# Fitting a nanobody to a SnoaL-like domain

The site on this target, a SnoaL-like domain-containing protein from Actinomycetes, poses a problem of mixed chemistry. Greasy methionine, leucine and phenylalanine side chains from helices and strands lie near charged residues and backbone groups that need hydrogen-bond partners. A binder has to satisfy both kinds of surface at once.

Target sequence: MSEEIDLPAVLSELLFGDESTEPLETTLDRLITPTFVQRINGAVYDRVAYIPHVREMRQLVVGGGELTVLEQFSAGSTIAGRYLFRMVPAQGPGMTFESHLFARVEAGRIDRLVEVARQTEDGDFLSAS

Starting nanobody: QVQLQESGGGLVQAGDSLRLSCAASGRSFSRRDFGWFRQAPGKEREFVAGIGAFFAIQHYADFVKGRFTISRDNVKNTVYLQMNSLKPEDTAVYYCAAGPPKSGGYRVEDMDYWGQGTQVTVSS

Co-folded model of the target and the binder:
């Protein structure tokens, strides 16, 4: 029925959430399919591998994190976009990443993410319009 | 605590390929940057290639010139270095290293853990 999702909200929950209110595996059951696959900069994660990967990503942002939508488009079950992720570790300087991704949605959950990302600095990208 | 074990080194001829593997044990594999470094006799240990903990972002020393590819397999907790078009000057002991995530280049002093190394010898 509905295949629409709020992709920025989903990505924010995955990267910047915690397990205080919901176990991660339960969160992933809501947000991704059983057949989920992510490919990012050549690394491939199926659902089993994605759980520890999300935990790693969340640990990188213990000092705070923010997602900014630079561009986003939808066509059918596909959402494509450019996003800026700012991550502040507990110690050390903040890190900024620009991600270009295609998400395929099935029944309100992400089934596939294909991403290329680079580390960047503030202002080293075209602004969101 | 992380332990690193390299494998895949050997004796090859110029132009050949080798694939090095670095098996990592310990809890924090997913949180760490990994790098390959090399050291020829009488020379300082130098950076070859690195791969980031977050987003798997790859970095290469200029001398690599597209000949080597670093990758990581977070299911097998293994880092790879595919080395193509090997030259005699690539002869060295190759070390796998791990360190905290960072925004910049890969320096020897930034790495917390090191493997014991694997010898790569390229004959002309």
């Amino acid at each position: 029925m509905s295949e629409e999702i709020d992709l920025p909200a989903v990505l924010s929950e995955l990267l910047f959430g915690d397990e205080s209110t919901e176990p991660l595996e339960t969160t992933l059951d809501r947000l991704i399919t059983p057949t989920f696959v992510q490919r990012i900069n050549g690394a491939v994660y199926d659902r089993v591998a994605y759980i520890p990967h999300v935990r790693e990503m969340r640990q990188l942002v213990v000092g705070g994190g923010e997602l900014t939508v630079l561009e986003q488009f939808s066509a059918g079950s596909t959402i494509a976009g450019r996003y800026l992720f700012r991550m502040v570790p507990a110690q050390g300087p903040g890190m900024t990443f620009e991600s270009h991704l295609f998400a395929r949605v099935e029944a309100g959950r992400i089934d596939r993410l294909v991403e290329v990302a680079r580390q960047t600095e503030d202002g080293d990208f075209l602004s969101a319009s | 605590q992380v332990q690193l074990q390299e494998s895949g080194g050997g004796l090859v001829q110029a132009g050949d390929s080798l694939r090095l593997s670095c098996a990592a044990s310990g809890r924090s594999f997913s949180r760490r940057d990994f790098g390959w470094f090399r050291q020829a006799p009488g020379k300082e240990r130098e950076f070859v290639a690195g791969i980031g903990a977050f987003f798997a972002i790859q970095h290469y020393a200029d001398f690599v010139k597209g000949r080597f590819t670093i990758s990581r397999d977070n299911v097998k907790n293994t880092v790879y270095l595919q080395m193509n078009s090997l030259k005699p000057e690539d002869t060295a002991v190759y070390y796998c290293a791990a360190g905290p995530p960072k925004s910049g280049g890969y320096r020897v002093e930034d790495m917390d853990y090191w493997g014991q190394g694997t010898q790569v010898t390229v004959s002309s």

All structures and binding outcomes here are computed; none has been measured. Numbering runs sequentially along each chain, without an antibody numbering scheme. Each step mutates the binder and is compared with the current lead, initially the starting nanobody.

## Step 1: Phe55His

Binder Phe55, in CDR2, sits against target Ile40, Phe85, Met87, Phe97 and Ala117, and its backbone hydrogen-bonds to target Asn41. How would binding shift with histidine here?

Result: It would probably weaken sharply. The variant has no reliable modelled pose. Histidine's smaller, polar ring likely suits these greasy surroundings poorly.

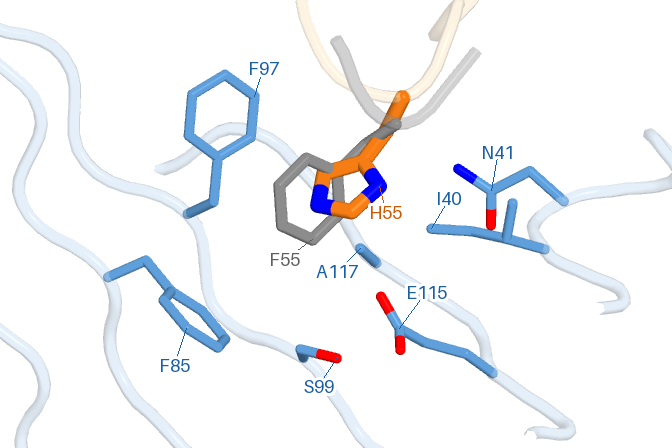
Phe55His near target Ile40, Phe85 and Phe97, with the old side chain gray, the new one orange and target residues blue. These views use one predicted model apiece and draw its polar contacts as dashes; the text follows the consensus of the predictions, so the two can differ.

## Step 2: Pro101Arg

Binder Pro101, in CDR3, rests on Leu60 of a target helix. Does the arginine variant hold on more tightly?

Result: Seemingly not; its predicted grip loosens, and its placement becomes uncertain. Arginine may both relax the loop and bring an unwelcome charge beside the leucine.

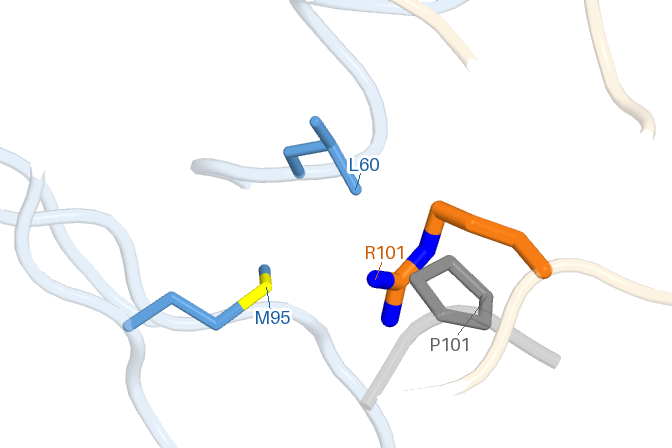
Pro101Arg with target Leu60 and Met95.

## Step 3: Arg31Ser and Ser103Pro

Binder Arg31, in CDR1, touches target Glu56 and hydrogen-bonds to Gln59. CDR3's Ser103 only grazes target Pro93, Met95 and Gln119. Gain, loss or no change from serine at 31 and proline at 103?

Result: A predicted gain, making this the current lead. Ser31 meets target Leu60, while Pro103 settles against target Pro93 and Met95. Proline may stiffen the loop and add nonpolar contact, but either mutation could be responsible.

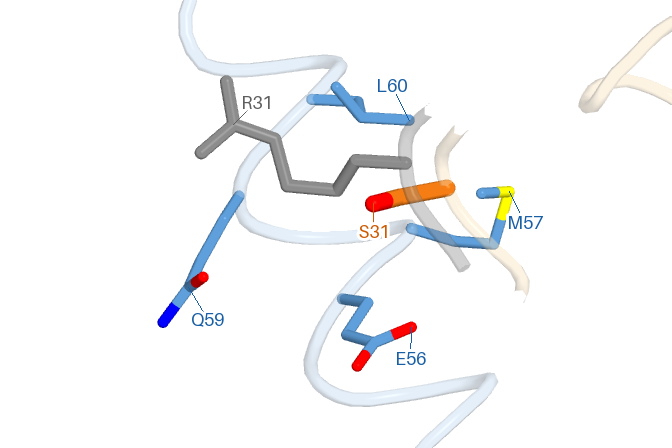
Arg31Ser with target Glu56, Gln59 and Leu60.

## Step 4: Ile57Phe

Binder Ile57, in CDR2, lies against the target's strand residues Phe97, Ala117 and Arg118. What does phenylalanine here do to affinity?

Result: It greatly reduces predicted affinity, and no dependable pose emerges. Both side chains are hydrophobic, so the ring's bulk or shape is the likelier problem.

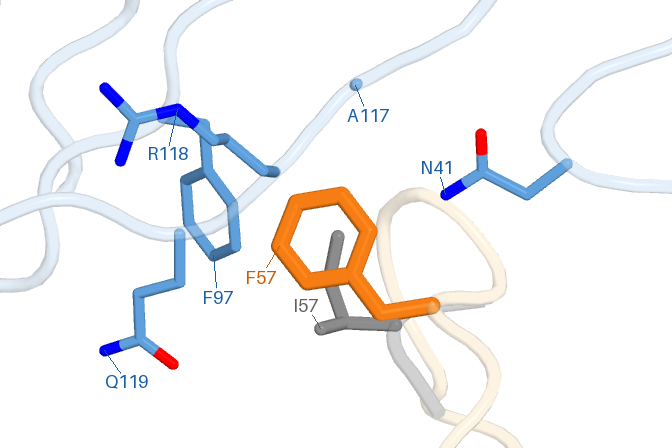
Ile57Phe with target Phe97, Ala117 and Arg118.

## Step 5: Ala53Val and Phe54Leu

In CDR2, binder Ala53 brushes target Met57, while Phe54 spans target Met57, Leu60, Val61, Met87, Met95 and Phe97. Would valine at 53 and leucine at 54 be a gain or a loss?

Result: A large predicted gain, and the pair carries forward. Val53 reaches target Leu60, and Leu54 keeps Met57, Leu60, Met95 and Phe97. Binder Ile51 now meets target Gly42, and binder Ala56 touches target Ile40 and makes a backbone hydrogen bond to Asn41. Some CDR1 and CDR3 contacts lapse, including binder Ser30's hydrogen bond to target Glu56. Redistributing bulk may let CDR2 seat better.

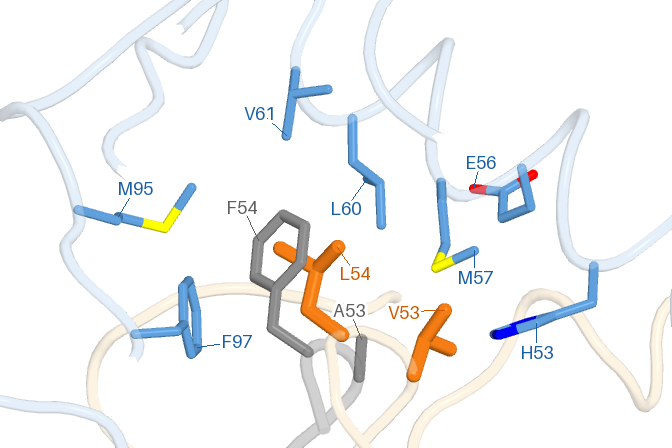
Ala53Val and Phe54Leu with target Met57, Leu60, Met95 and Phe97.

## Step 6: Ser30Gly and Ser31Leu

Binder Ser30 skims target Pro52, His53 and Glu56, and Ser31 leans on that same glutamate. How would binding shift with glycine at 30 and leucine at 31?

Result: It would likely weaken. Gly30 makes only faint contact, while Leu31 covers target Glu56, Gln59 and Leu60. CDR2 gains some contacts but loses those of binder Ile51, Leu54 and Ala56 with target Gly42, Met57 and Ile40, respectively. The altered CDR1 may nudge its neighbor out of place.

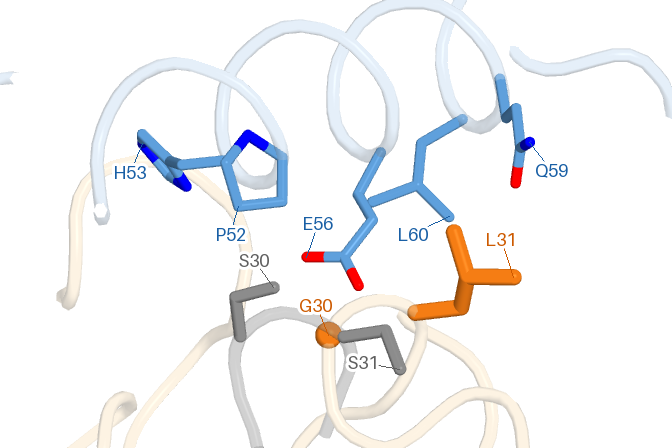
Ser30Gly and Ser31Leu with target Pro52, Glu56, Gln59 and Leu60.

## Step 7: Leu54Ala and Ile57Trp

Binder Leu54 contacts target Met57, Leu60, Met95 and Phe97, while Ile57 contacts target Phe97 and Arg118. Does a variant with alanine at 54 and tryptophan at 57 hold on more tightly?

Result: Seemingly not; its predicted grip is far looser, with no trustworthy pose. Alanine may leave a gap and tryptophan may crowd the strands, though their effects cannot be separated.

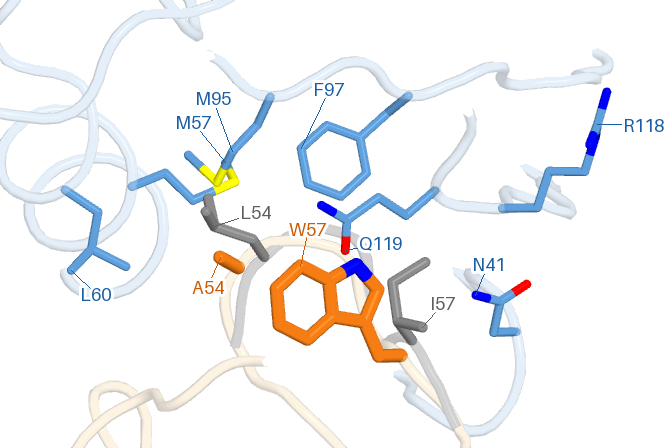
Leu54Ala and Ile57Trp laid onto the earlier design's pose, with target Met57, Leu60, Phe97 and Arg118.

## Step 8: Arg32Tyr and Leu54Phe

Binder Arg32, in CDR1, has no lasting target contact, and Leu54 occupies the patch around target Met57 and Phe97. Gain, loss or no change from tyrosine at 32 and phenylalanine at 54?

Result: A large predicted loss. Tyr32 stays clear of the target. Phe54 adds target Val61 and Met87, but binder Ile51 and Ala56 lose their packing against target Gly42 and Ile40. The ring may prop CDR2 away from those residues.

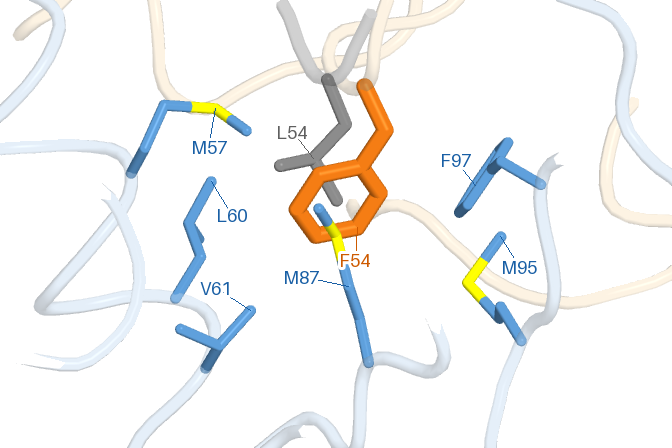
Leu54Phe with target Met57, Val61, Met87 and Phe97.

## Step 9: Arg32Tyr

In the current lead, binder Arg32 still has no steady partner on the target. What does tyrosine alone do to affinity?

Result: It raises predicted affinity, and the mutation is kept. Tyr32 makes no steady target contact either, so the benefit is presumably indirect. Binder Ser31 gains a hydrogen bond to target Glu56, and binder Ile57 reaches target Ala117. The comparison also pins step 8's loss on Leu54Phe, even though the ring touches more target residues.

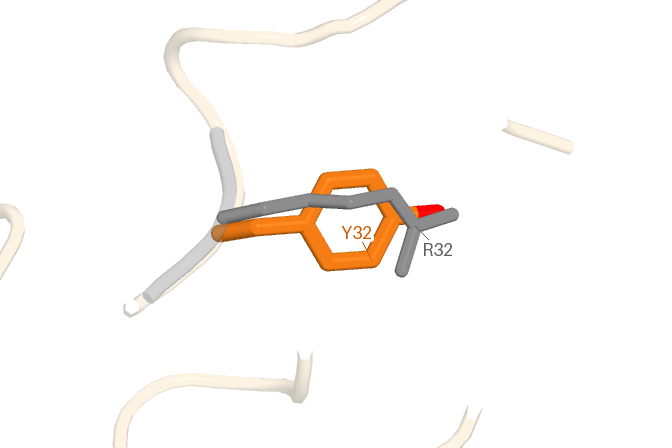
Arg32Tyr, with no target residue close enough to be drawn.

## Step 10: Ile57Val and Gln58Thr

Binder Ile57 rests on target Phe97, Ala117 and Arg118, while Gln58 lightly touches target Asn41 and Gly42. Would valine at 57 and threonine at 58 be a gain or a loss?

Result: A large predicted loss, with the pose unresolved. Valine may fall short of the surface isoleucine covers, although threonine could equally disturb the loop.

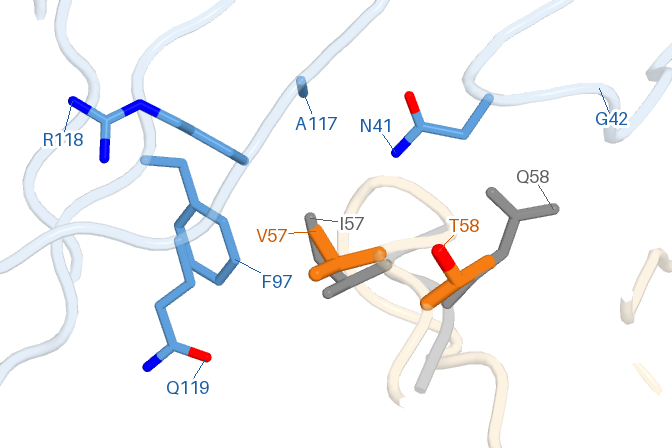
Ile57Val and Gln58Thr with target Asn41, Gly42, Phe97 and Arg118.

## Step 11: Gly52Ala and Lys102Leu

Neither binder Gly52, in CDR2, nor Lys102, in CDR3, touches the target consistently. How would binding shift with alanine at 52 and leucine at 102?

Result: It would probably strengthen, and this becomes the current lead. Leu102 lies against target Leu60 and Met95, plausibly extending the hydrophobic interface, while binder Ser30 lets go of target His53. Ala52 has no steady target contact but might restrain CDR2, so the credit remains unassigned.

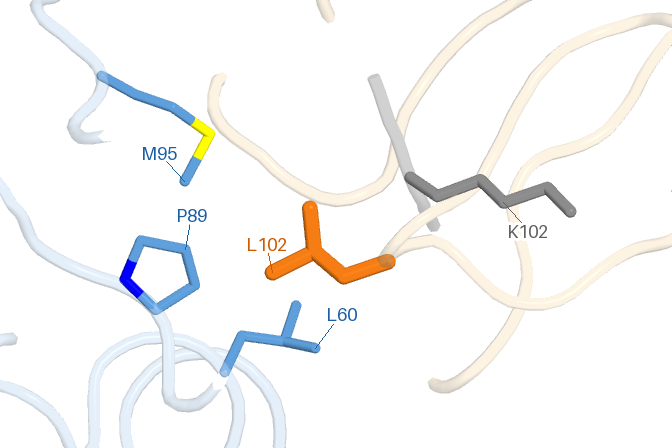
Lys102Leu with target Leu60, Pro89 and Met95.

## Step 12: Leu54Phe and Phe55Tyr

Binder Leu54 retains target Met57, Leu60, Met95 and Phe97. Phe55 nestles among target Leu15, Ile40, Phe85, Met87, Phe97 and Ala117. Does a variant with phenylalanine at 54 and tyrosine at 55 hold on more tightly?

Result: Seemingly not; its predicted grip loosens greatly, and it cannot be placed reliably. Phe54 is already suspect, and tyrosine may add the cost of burying a hydroxyl.

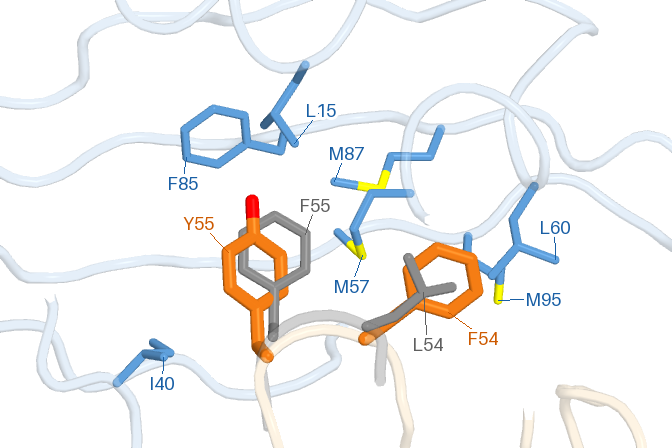
Leu54Phe and Phe55Tyr with target Leu15, Ile40, Met57 and Phe85.

## Step 13: Leu54Asp and Ala56Arg

Binder Leu54 sits between the target's Met57 and Met95. Ala56 touches target Ile40 and hydrogen-bonds through its backbone to Asn41. Gain, loss or no change from aspartate at 54 and arginine at 56?

Result: A large predicted loss, without a credible pose. Burying aspartate among nonpolar groups is likely costly, and arginine may be too long for alanine's place.

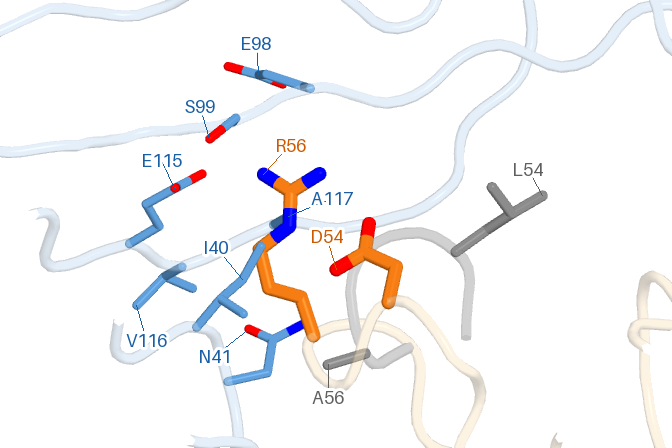
Leu54Asp and Ala56Arg laid onto the earlier design's pose, with target Ile40, Asn41 and Glu115.

## Step 14: Leu54Glu and Phe55Tyr

Binder Leu54 and Phe55 fill adjoining hydrophobic spaces, both touching target Phe97. What do glutamate at 54 and tyrosine at 55 do to affinity?

Result: They reduce predicted affinity steeply, leaving the pose uncertain. Both introduce oxygen atoms that would probably give up water without finding good replacement partners.

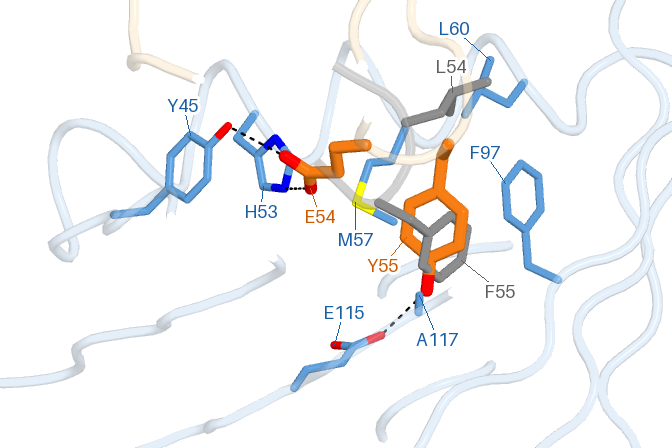
Leu54Glu and Phe55Tyr with target His53, Met57, Leu60 and Phe97.

## Step 15: Val53Ala and Leu102Lys

Binder Val53 and Leu102 both touch target Leu60, and Leu102 also reaches target Met95. Would restoring the original alanine and lysine be a gain or a loss?

Result: A large predicted loss. Ala53 merely grazes target Tyr45 and His53, and Lys102 has no steady contact. Binder Asn74 gains a hydrogen bond to target Tyr45, but binder Ile51 and Ser71 leave target Gly42. Uncovering the target's Leu60 is a likely cause, with each mutation's share unknown.

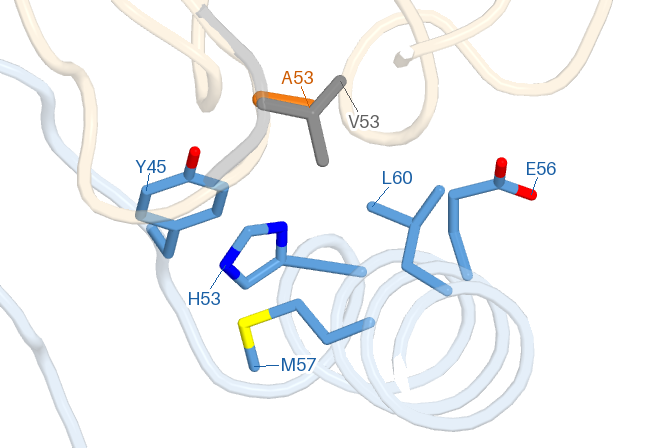
Val53Ala with target Tyr45, His53 and Leu60.

## Step 16: Phe55Leu and Ile57Phe

Binder Phe55 reaches into the pocket formed by target Leu15, Phe85 and their neighbors, while Ile57 covers target Phe97, Ala117 and Arg118. How would binding shift with leucine at 55 and phenylalanine at 57?

Result: It would likely weaken a great deal. Leu55 touches target Ile40, Met57 and Phe97 but misses Leu15, Phe85, Met87 and Ala117. Phe57 keeps isoleucine's partners, yet binder Ala56 loses its backbone hydrogen bond and Leu102 its contacts. An underfilled pocket may contribute, though Ile57Phe also fares badly alone.

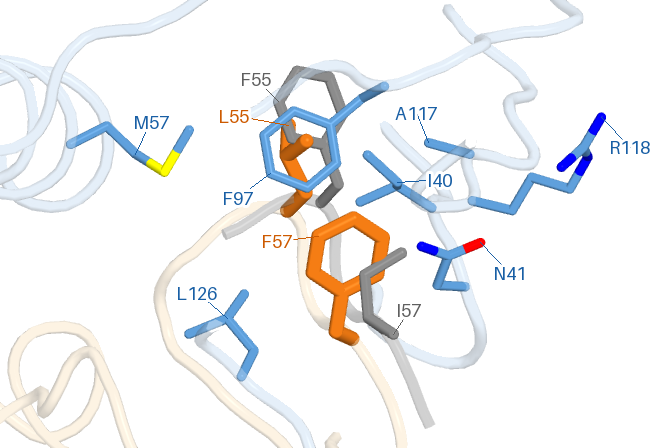
Phe55Leu and Ile57Phe with target Ile40, Met57, Phe97 and Arg118.

## Step 17: Ser30Thr and Phe55Tyr

Binder Ser30 touches target Pro52, and Phe55 occupies its hydrophobic pocket. Does a variant with threonine at 30 and tyrosine at 55 hold on more tightly?

Result: Seemingly not; its predicted grip is much weaker, and no pose is convincing. Every Tyr55 variant fares this way, which suggests the hydroxyl is unwelcome, although it is never tested alone.

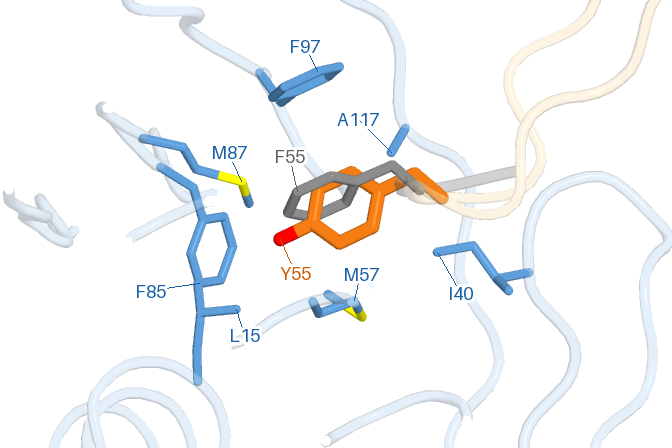
Phe55Tyr with target Leu15, Ile40, Phe85 and Met87.

## The best design and what this target wants

The step 11 design is the best overall, with a confidently modelled interface and far stronger predicted binding than the start. It carries Arg31Ser, Arg32Tyr, Gly52Ala, Ala53Val, Phe54Leu, Lys102Leu and Ser103Pro.

Final nanobody: QVQLQESGGGLVQAGDSLRLSCAASGRSFSSYDFGWFRQAPGKEREFVAGIAVLFAIQHYADFVKGRFTISRDNVKNTVYLQMNSLKPEDTAVYYCAAGPPLPGGYRVEDMDYWGQGTQVTVSS

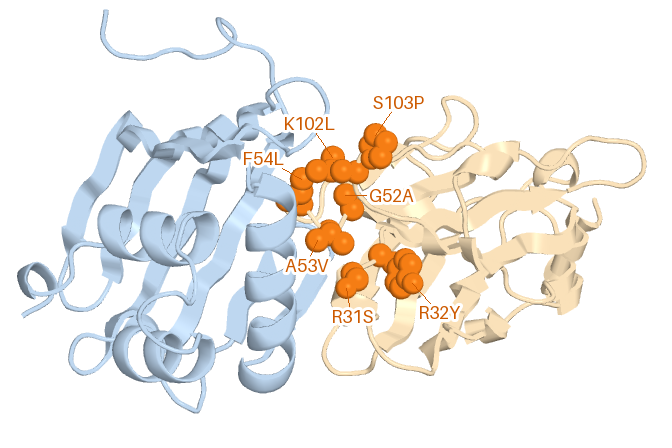
The whole final complex, with the target pale blue, the binder pale orange and side chains that differ from the start as orange spheres.

The predictions favor a closely fitted hydrophobic CDR2. Binder Phe55 fills the pocket around target Ile40, Phe85 and Phe97, Leu54 suits the adjoining patch better than phenylalanine, and Ile57 covers target Ala117 and Arg118. Nonpolar Val53, Pro101 and Leu102 on the binder surround target Leu60.

Polar contacts complete the modelled fit. The backbones of binder Phe55 and Ala56 hydrogen-bond to target Asn41, and framework Arg72 and Asn74 pair with the target backbone at Gly42 and Val44. In CDR1, the favored arrangement is serine at 30 and 31, the latter bonded to target Glu56, with tyrosine at 32 apparently helping indirectly.

The predictions argue against polar rings at binder position 55, aromatic bulk at 54 or 57, and charge at 54 or 101, though several of these warnings rest on paired mutations. They favor side chains that fit their space and leave neighboring contacts intact over those that simply touch more of the target.